The surface that the binder covers runs from a loop carrying both charged and greasy residues, across the faces of neighboring helices, to a patch of small and aromatic residues on the strands. It belongs to a DUF1993 domain-containing protein, and the binder is a nanobody. The structures are modelled, and every verdict on binding comes from a score predicted for the interface, not from a measurement.

Target sequence: MSFYDSTVPAYLQILGSLSGLLSKAEAYCEAKKIAPEVLLGARLYPDMLPLSKQIQLACDFAAKGCARLSHSEVPSTPDTETSFAELRQRLAKTVDYLKTFTPAQFEGADSRDVTFPAAAGATMTLKGQEFVNRVSFPNFYFHAAIAHGILRHHGVEIGKRDFLGVA

Starting nanobody: QVQLVESGGGLVQAGGSLRLSCAASGFTVSTSDMHWYRQAPGKEREWVAAIEGNGGTTHYADSVKGRFTISRDNAKNTVYLQMNSLKPEDTAVYYCNVGGPDLGPFGSGYWGQGTQVTVSS

Modelled complex:
Amino acid sequence: MSFYDSTVPAYLQILGSLSGLLSKAEAYCEAKKIAPEVLLGARLYPDMLPLSKQIQLACDFAAKGCARLSHSEVPSTPDTETSFAELRQRLAKTVDYLKTFTPAQFEGADSRDVTFPAAAGATMTLKGQEFVNRVSFPNFYFHAAIAHGILRHHGVEIGKRDFLGVA
Amino acid sequence: QVQLVESGGGLVQAGGSLRLSCAASGFTVSTSDMHWYRQAPGKEREWVAAIEGNGGTTHYADSVKGRFTISRDNAKNTVYLQMNSLKPEDTAVYYCNVGGPDLGPFGSGYWGQGTQVTVSS
């Protein structure tokens, strides 16, 4: 299995699942007569980020992860979304961006240096395999899982099948 | 360069008041989730208060609710913690934070160096 095949499809699976979670959350708000802002701004605890930010960060970790592994220009996307539809649009754009990457761009990326921002303005350098396993995937899955957790906590009828994208 | 500089700590008697300041540079306070945390000797760091970037909604830990008020001055790019009716249990180093625990070492979450608050009985 190429390094491309072990990375890009993994991001795409969960990004697609997040879009489905947001559709269910929107339907839940309509059915329960909940203003969408209530769920979009919901947090597991006051010092944690709201649902909207969790989705934005998941998108960013996927997009920036792929850009860094391929030594492409790292994208920056403003966090401006205020609706379920806008967040789904951001997810769709992130999916489309990831689909522009080719296996050729990932050749040798597993053993190639990746340099990225770390705490307090420092930078960190890891080989691509280590970067994916220790940084990009864990952060991506963390934010995706918290988004799922916020929604489930508020009563949206979702489980592991929804998170993994299995109907 | 993101910096958070806390000030206003000191020694105060129980029942007294202090106002902590957190001067921020390198980012805009008014659009950021800002927090106060505290850490007593030998204890885990605990969350105290938050002010949301969007709308400025405030939140408080149960132990300080009704006594502490978080606020911000956008013109000075500064966050405040007004602490009233102080108790010996409030003795701690107080930290200002942007982004909270969800922003790990690979994001834009930052901590100040802290300011000591000591409440004598």

Residues are counted straight along each chain, so the nanobody numbers do not follow an antibody numbering scheme.

In the starting model, two binder acids, Asp33 in CDR1 and Glu52 in CDR2, form salt bridges with the target's Arg43. Beside them, the binder's His35, Tyr37, Trp47 and His59 cover the target's loop from Tyr45 to Asp47, and Tyr37 also hydrogen-bonds to Asp47. CDR3 supplies the rest. Its Pro101 sits against Asp47. Its Asp102 lies on the target's Met48, Leu49 and Phe142, and its side chain hydrogen-bonds to Gln54 and to the backbone of Leu49. Further along, Phe106 fills a greasy site formed by the target's Phe116, Met124 and Val135, and Tyr110 rests on Ala120.

Each round makes one swap on the reference, meaning the best design so far. A swap that scores above the reference is kept and becomes part of it; any other is dropped. Try to guess each answer before reading on.

## Round 1: Ser108 to Leu

Ser108 is a small polar residue late in CDR3. What happens when it becomes a larger, greasy leucine?

Result: The swap scores above the starting design, so Leu108 joins the reference. Ser108 has no lasting contact with the target, and Leu108 only grazes Ala119. The larger changes are nearby: the binder's Pro105 and Phe106 now both touch Ala118, and the backbone of Pro105 hydrogen-bonds to Asn139, while Leu103 lets go of Leu57. Perhaps a greasy side chain simply suits this alanine-lined area better than a polar one.

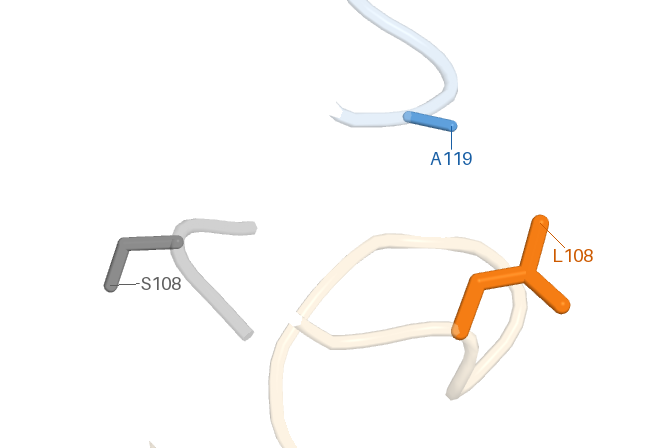
Ser108 to Leu, with the old side chain in gray, the new one in orange and the target's Ala119 in blue; the old binder is laid onto the new pose. Here and below, any dashes link polar atoms that lie close in one sampled model; some don't hold up in repeat predictions, and the text doesn't count them.

## Round 2: Asp33 to Glu

Asp33 sits in CDR1. Does glutamate, with the same charge on a longer side chain, do the same job?

Result: The swap is predicted to bind far worse, and the reference keeps Asp33. Glu33 still forms the salt bridge with the target's Arg43 and adds contact with Leu49. Elsewhere, Pro105 and Phe106 lose their contacts with Ala118, and Pro105 loses its hydrogen bond to Asn139. The extra length may fit poorly here, although the contacts around residue 33 do not themselves account for so large a drop.

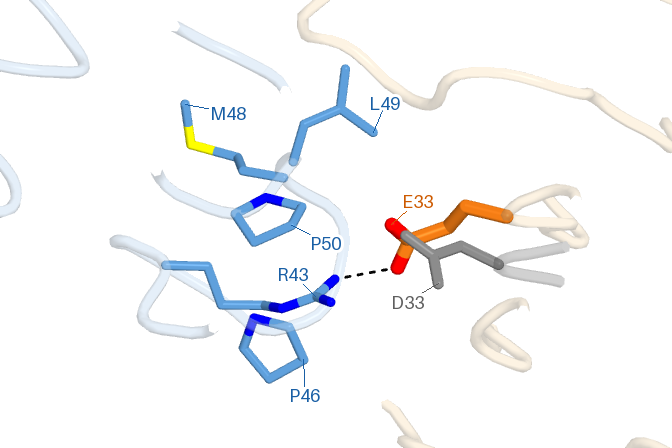
Asp33 to Glu, shown with the target's Arg43, Pro46, Met48, Leu49 and Pro50.

## Round 3: Tyr110 to Leu

Tyr110 lies near the end of CDR3. Can leucine, greasy but not aromatic, take its place?

Result: Leucine is computed to be unfavorable here, so Tyr110 stays. The tyrosine rests against the target's Ala120, whereas Leu110 makes only slight contact with it. The likely reason is size: the broad aromatic ring covers more of this small residue than leucine does.

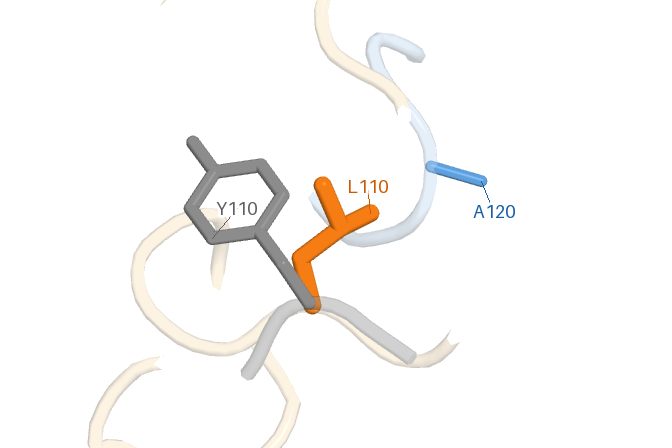
Tyr110 to Leu, shown with the target's Ala120.

## Round 4: Asp102 to Leu

Asp102 is near the middle of CDR3. What if its charge is exchanged for a greasy side chain of moderate size?

Result: The variant scores far below the reference, which keeps Asp102. The aspartate touches the target's Met48, Leu49 and Phe142, and its side chain hydrogen-bonds to Gln54 and to the backbone of Leu49. The model does not place Leu102 reliably, so its own contacts cannot be read. Still, leucine's side chain cannot form hydrogen bonds, which probably matters.

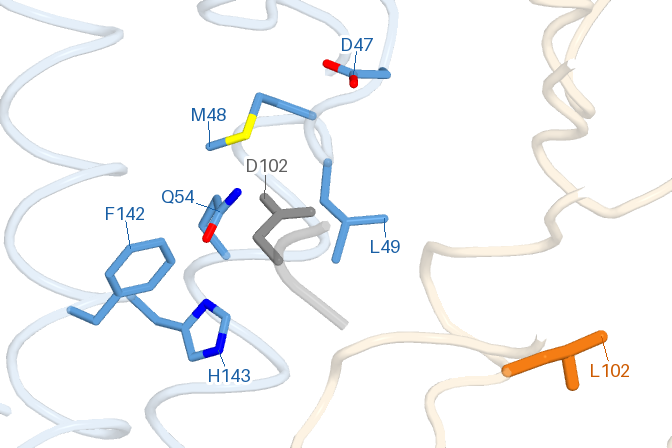
Asp102 to Leu, with the variant laid onto the earlier design's pose, shown with the target's Asp47, Met48, Leu49, Gln54, Phe142 and His143.

## Round 5: Gly104 to Asn

Gly104 has no side chain. What does a polar one bring at this point in CDR3?

Result: Asparagine is predicted to bind worse, and Gly104 remains. The glycine merely brushes the target's Asn139. The side chain of Asn104 gains a hydrogen bond to the backbone of Ala118, and other new contacts appear: the backbone of Asp102 bonds to His143, Leu103 reaches Leu57, and Leu108 settles on Ala119. Only the contact between Pro105 and Ala118 is lost. On contacts alone this looks like a gain, so they do not explain the result.

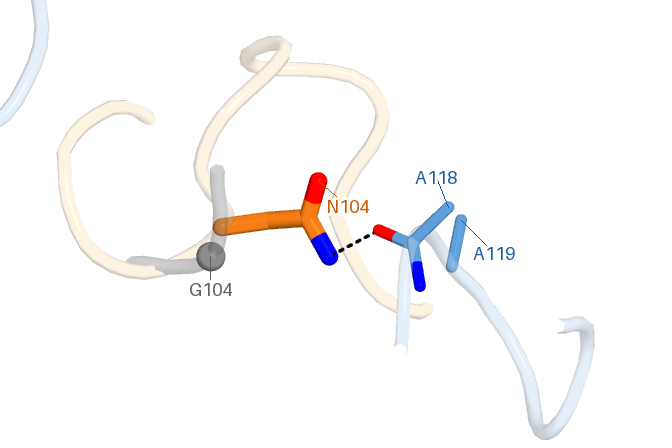
Gly104 to Asn, shown with the target's Ala118 and Ala119.

## Round 6: Asp102 to Ile

Back to position 102. How does isoleucine, greasy and branched close to the backbone, fare in place of the aspartate?

Result: It is computed to be strongly unfavorable, and Asp102 stays in the reference. Once more the new residue has no dependable position in the model. What is at stake is the aspartate's pair of side-chain hydrogen bonds, to Gln54 and to the backbone of Leu49, and isoleucine has no polar group with which to make them.

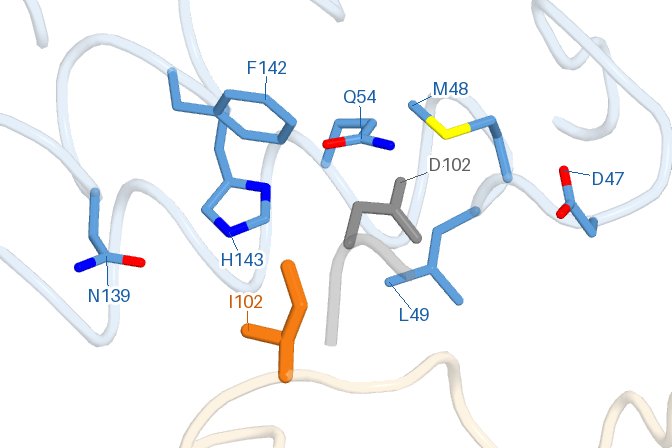
Asp102 to Ile, with the variant laid onto the earlier design's pose, shown with the target's Asp47, Met48, Leu49, Gln54, Asn139, Phe142 and His143.

## Round 7: Asp102 to Thr

Threonine is small and carries a hydroxyl group. Is that enough polarity for position 102?

Result: No; the variant scores far below the reference, and the aspartate is retained. Thr102 can form hydrogen bonds in principle, but its placement is too uncertain to show whether it does. A neutral hydroxyl may be a poor substitute for a charged carboxylate beside Gln54 and the backbone of Leu49.

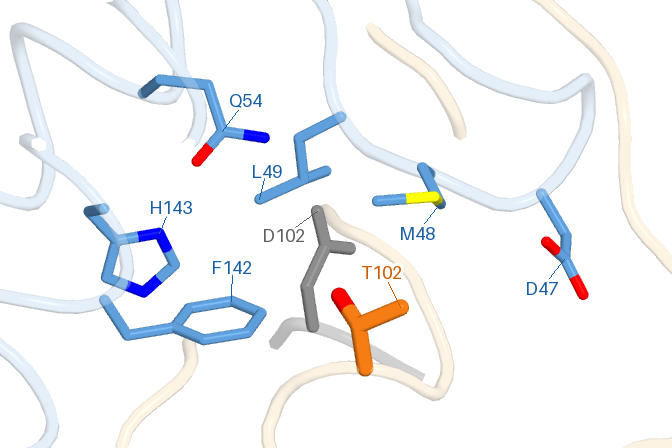
Asp102 to Thr, shown with the target's Asp47, Met48, Leu49, Gln54, Phe142 and His143.

## Round 8: Pro105 to Leu

Pro105 is a rigid residue in CDR3. What does a more flexible, greasy leucine do there?

Result: The swap is predicted to bind worse, so Pro105 is kept. The proline touches the target's Phe61 and Ala118, and its backbone hydrogen-bonds to Asn139. Leu105 keeps Phe61 and the hydrogen bond and reaches Phe116 and Val135, but it gives up Ala118, as does the neighboring Phe106. The wider reach does not pay off; the loss of proline's stiffness is one possible reason.

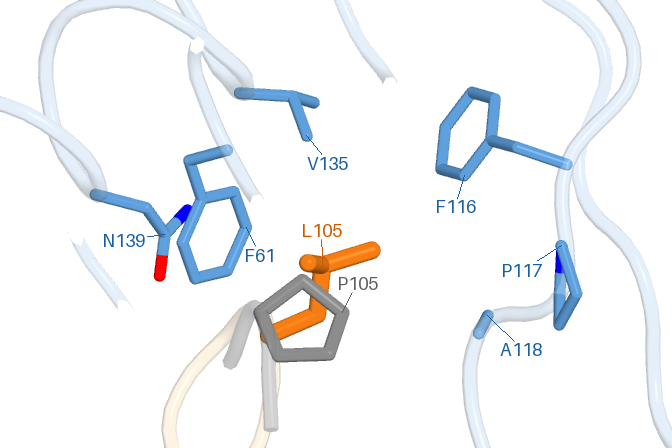
Pro105 to Leu, shown with the target's Phe61, Phe116, Pro117, Ala118, Val135 and Asn139.

## Round 9: Phe106 to Tyr

Tyrosine is phenylalanine plus a hydroxyl group. Does position 106 in CDR3 accept the addition?

Result: The variant scores below the reference, and Phe106 stays. The phenylalanine lies among the target's Phe116, Ala118, Met124 and Val135; Tyr106 keeps all of these except Ala118. Next door, Pro105 trades its contact with Ala118 and its hydrogen bond to Asn139 for a backbone-to-backbone bond with Ala119. The hydroxyl is probably unwelcome in such greasy surroundings.

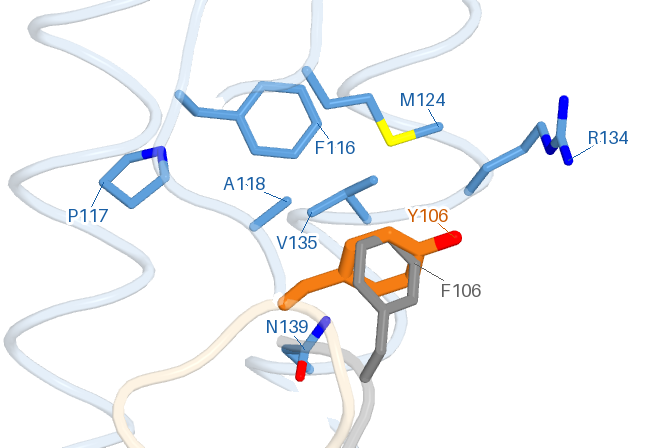
Phe106 to Tyr, shown with the target's Phe116, Pro117, Ala118, Met124, Arg134, Val135 and Asn139.

## Round 10: Glu52 to Ser

Glu52 is an acid in CDR2. What if it becomes a short, neutral serine?

Result: The swap is predicted to bind far worse, and Glu52 remains in the reference. The glutamate lies along the target's Arg43 and forms a salt bridge with it; Ser52 hardly reaches that residue. CDR3 shifts too: Pro105 turns from Ala118 and Asn139 toward Ala119, and Phe106 leaves Ala118. Losing a negative charge opposite an arginine is the plainest explanation.

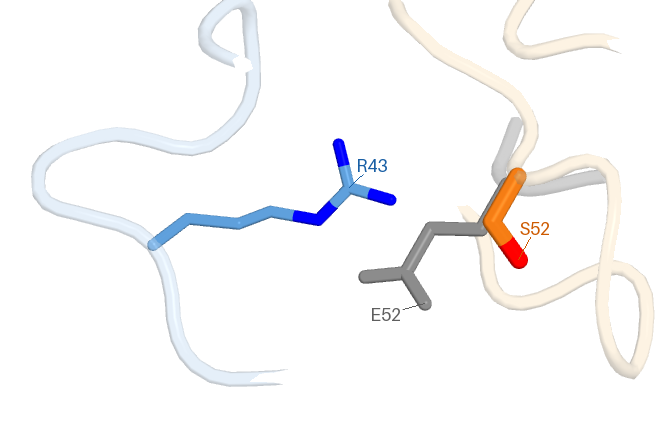
Glu52 to Ser, shown with the target's Arg43.

## Round 11: Phe106 to Ile

Isoleucine is greasy but has no ring. Can it fill the place of Phe106?

Result: Isoleucine is computed to be unfavorable, so the phenylalanine stays. Where Phe106 presses against Phe116, Ala118, Met124 and Val135, Ile106 has only light contact with Ala118 and Met124. The smaller side chain, lacking an aromatic ring, seems to leave this greasy site underfilled.

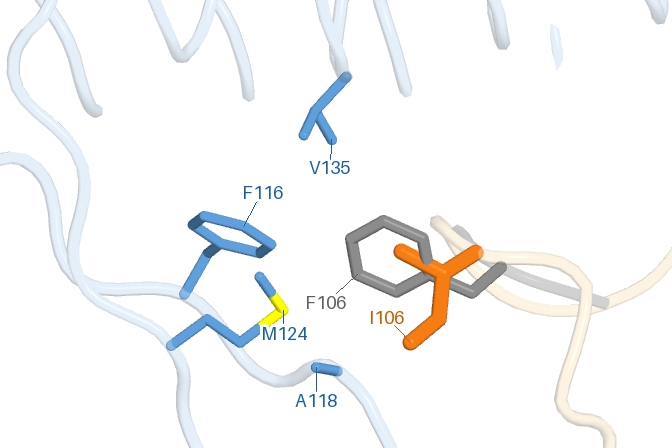
Phe106 to Ile, shown with the target's Phe116, Ala118, Met124 and Val135.

## Round 12: Gly104 to Ala

Alanine adds just one methyl group to Gly104. Does so small a change matter?

Result: It does; the variant scores below the reference, and Gly104 is retained. Ala104 has no lasting contact with the target, and the adjacent Pro105 loses both its touch on Ala118 and its backbone hydrogen bond to Asn139. The loop may depend on glycine's freedom at this point, since any side chain restricts the backbone.

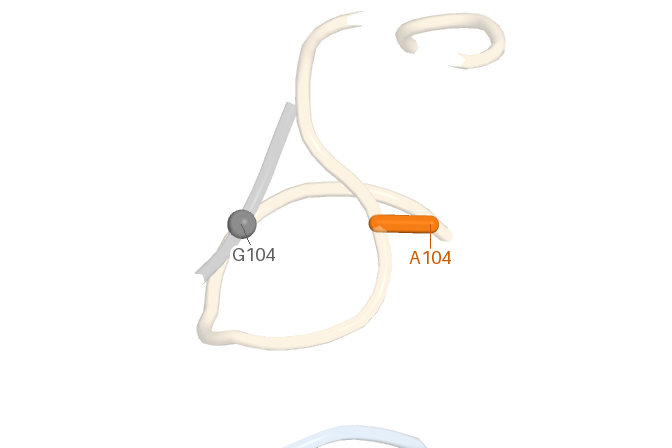
Gly104 to Ala, with the old binder laid onto the new pose; no target residue is close enough to be drawn.

## Round 13: Asp102 to Asn

Asparagine nearly matches aspartate in shape but is neutral. Is shape enough at position 102?

Result: The swap is predicted to bind far worse, and the reference still carries Asp102. This time the new residue is clearly placed. Asn102 touches Met48, Leu49 and Phe142 just as the aspartate does, but both side-chain hydrogen bonds, to Gln54 and to the backbone of Leu49, are gone. The acid group itself therefore appears to matter.

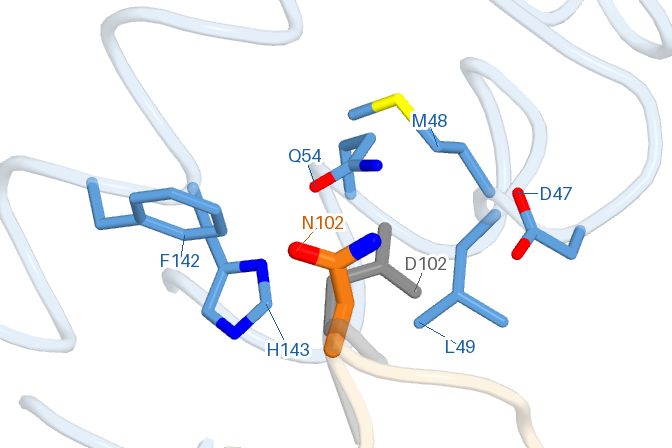
Asp102 to Asn, shown with the target's Asp47, Met48, Leu49, Gln54, Phe142 and His143.

## Round 14: Pro101 to Glu

Pro101 comes early in CDR3. What follows when it becomes a long, negatively charged glutamate?

Result: The variant scores below the reference, which keeps Pro101. Like the proline, Glu101 lies against the target's Asp47, and it adds a backbone-to-backbone hydrogen bond there. But it also brings one negative charge close to another, and that repulsion probably outweighs the new bond.

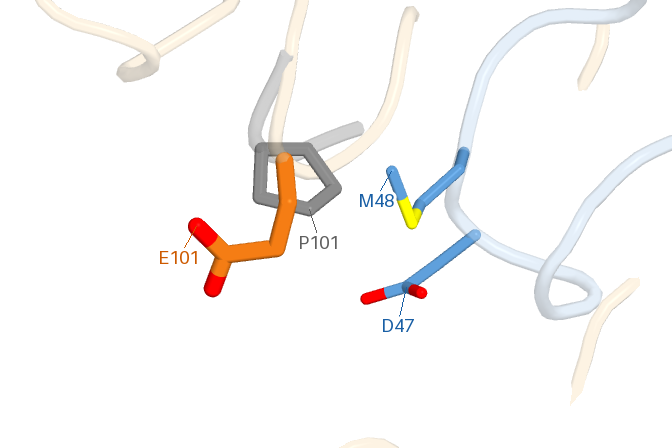
Pro101 to Glu, shown with the target's Asp47 and Met48.

## Round 15: Pro101 to Gly

Glycine is neutral, has no side chain and leaves the backbone flexible. Does it suit position 101?

Result: Glycine is computed to be highly unfavorable, and Pro101 stays. The model gives Gly101 no trustworthy position, so its contacts say little. The swap does remove the side chain that rests on Asp47 and the stiffness proline gives the loop, and either loss could contribute.

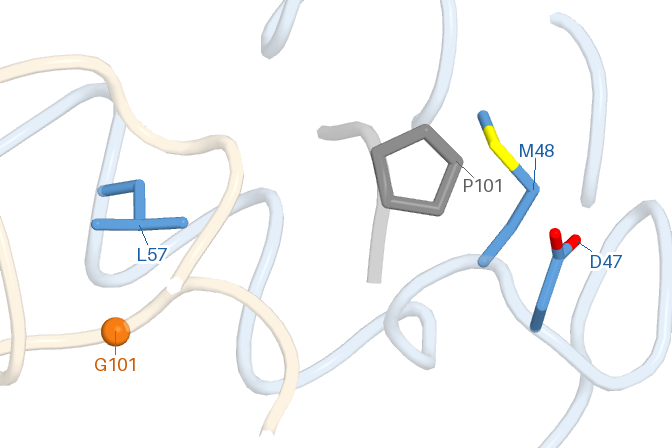
Pro101 to Gly, with the variant laid onto the earlier design's pose, shown with the target's Asp47, Met48 and Leu57.

## Round 16: Leu103 to Trp

Leu103 is a greasy residue in CDR3. What does a much larger aromatic side chain do in its place?

Result: The swap is predicted to bind better, so Trp103 joins Leu108 in the reference. The local contacts say little about why: both the leucine and the tryptophan only skim the target's Leu49. The one recorded gain is next to it, where Pro101 now touches Met48 as well as Asp47. Tryptophan's size may help hold the loop in place, but that is a guess.

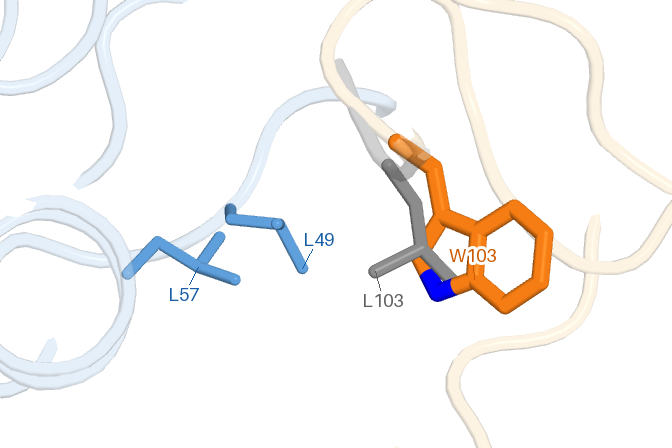
Leu103 to Trp, shown with the target's Leu49 and Leu57.

## Round 17: Asp33 to Pro

Return to CDR1. What if Asp33 becomes proline, which is rigid and uncharged?

Result: The variant scores far below the reference, and Asp33 is kept. The aspartate's salt bridge with Arg43 disappears, and Pro33 finds no lasting contact of its own. The binder's Tyr37 also loses its packing against Asp47. The missing charge opposite the arginine is the likeliest cause.

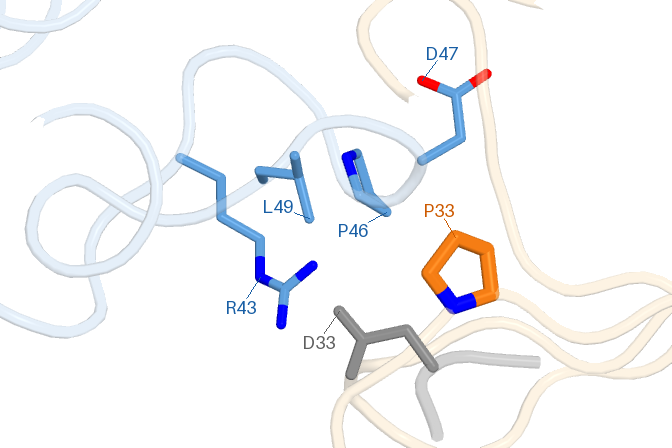
Asp33 to Pro, shown with the target's Arg43, Pro46, Asp47 and Leu49.

## The design at the end

The overall best is the starting nanobody with two swaps, Ser108 to Leu and Leu103 to Trp. It is predicted to bind far better than the start.

Final nanobody: QVQLVESGGGLVQAGGSLRLSCAASGFTVSTSDMHWYRQAPGKEREWVAAIEGNGGTTHYADSVKGRFTISRDNAKNTVYLQMNSLKPEDTAVYYCNVGGPDWGPFGLGYWGQGTQVTVSS

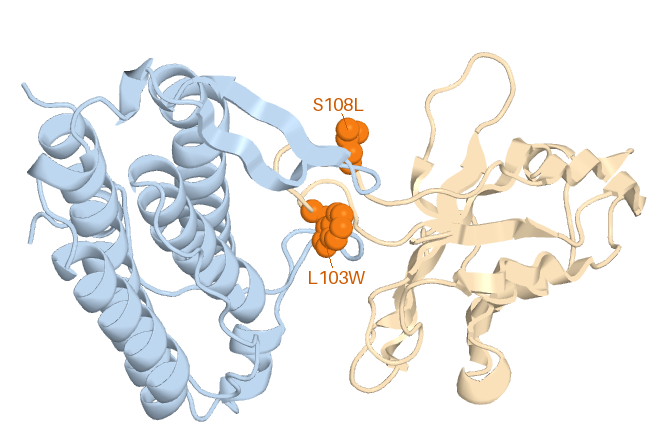
The whole final complex, with the target in pale blue, the binder in pale orange and the side chains that differ from the start as orange spheres.

## What this target wants from a binder

At the target's Arg43, the predictions favor two acids: aspartate at binder position 33 and glutamate at 52. Removing either charge costs a great deal, and so does lengthening the aspartate, so charge alone is not sufficient at 33.

Position 102 calls for aspartate. Greasy residues, threonine and even the look-alike asparagine all fare far worse, which points to an acid that can hydrogen-bond to Gln54 and the backbone of Leu49.

Beside Asp47, proline is preferred at 101. A negative charge is best avoided there, and glycine does worse still.

The greasy site around Phe116, Met124 and Val135 favors phenylalanine at 106, without an added hydroxyl and without shrinking to isoleucine. Tyrosine is preferred over leucine at 110, against Ala120.

Between these anchors, the loop itself seems to matter. The predictions favor glycine at 104 and proline at 105, even where a replacement gains contacts. They also favor leucine at 108 and tryptophan at 103, though neither makes much direct contact to explain its benefit.

The binder's His35, Tyr37, Trp47 and His59 cover the loop from Tyr45 to Asp47 throughout, but no swap tests them, so their importance remains an assumption.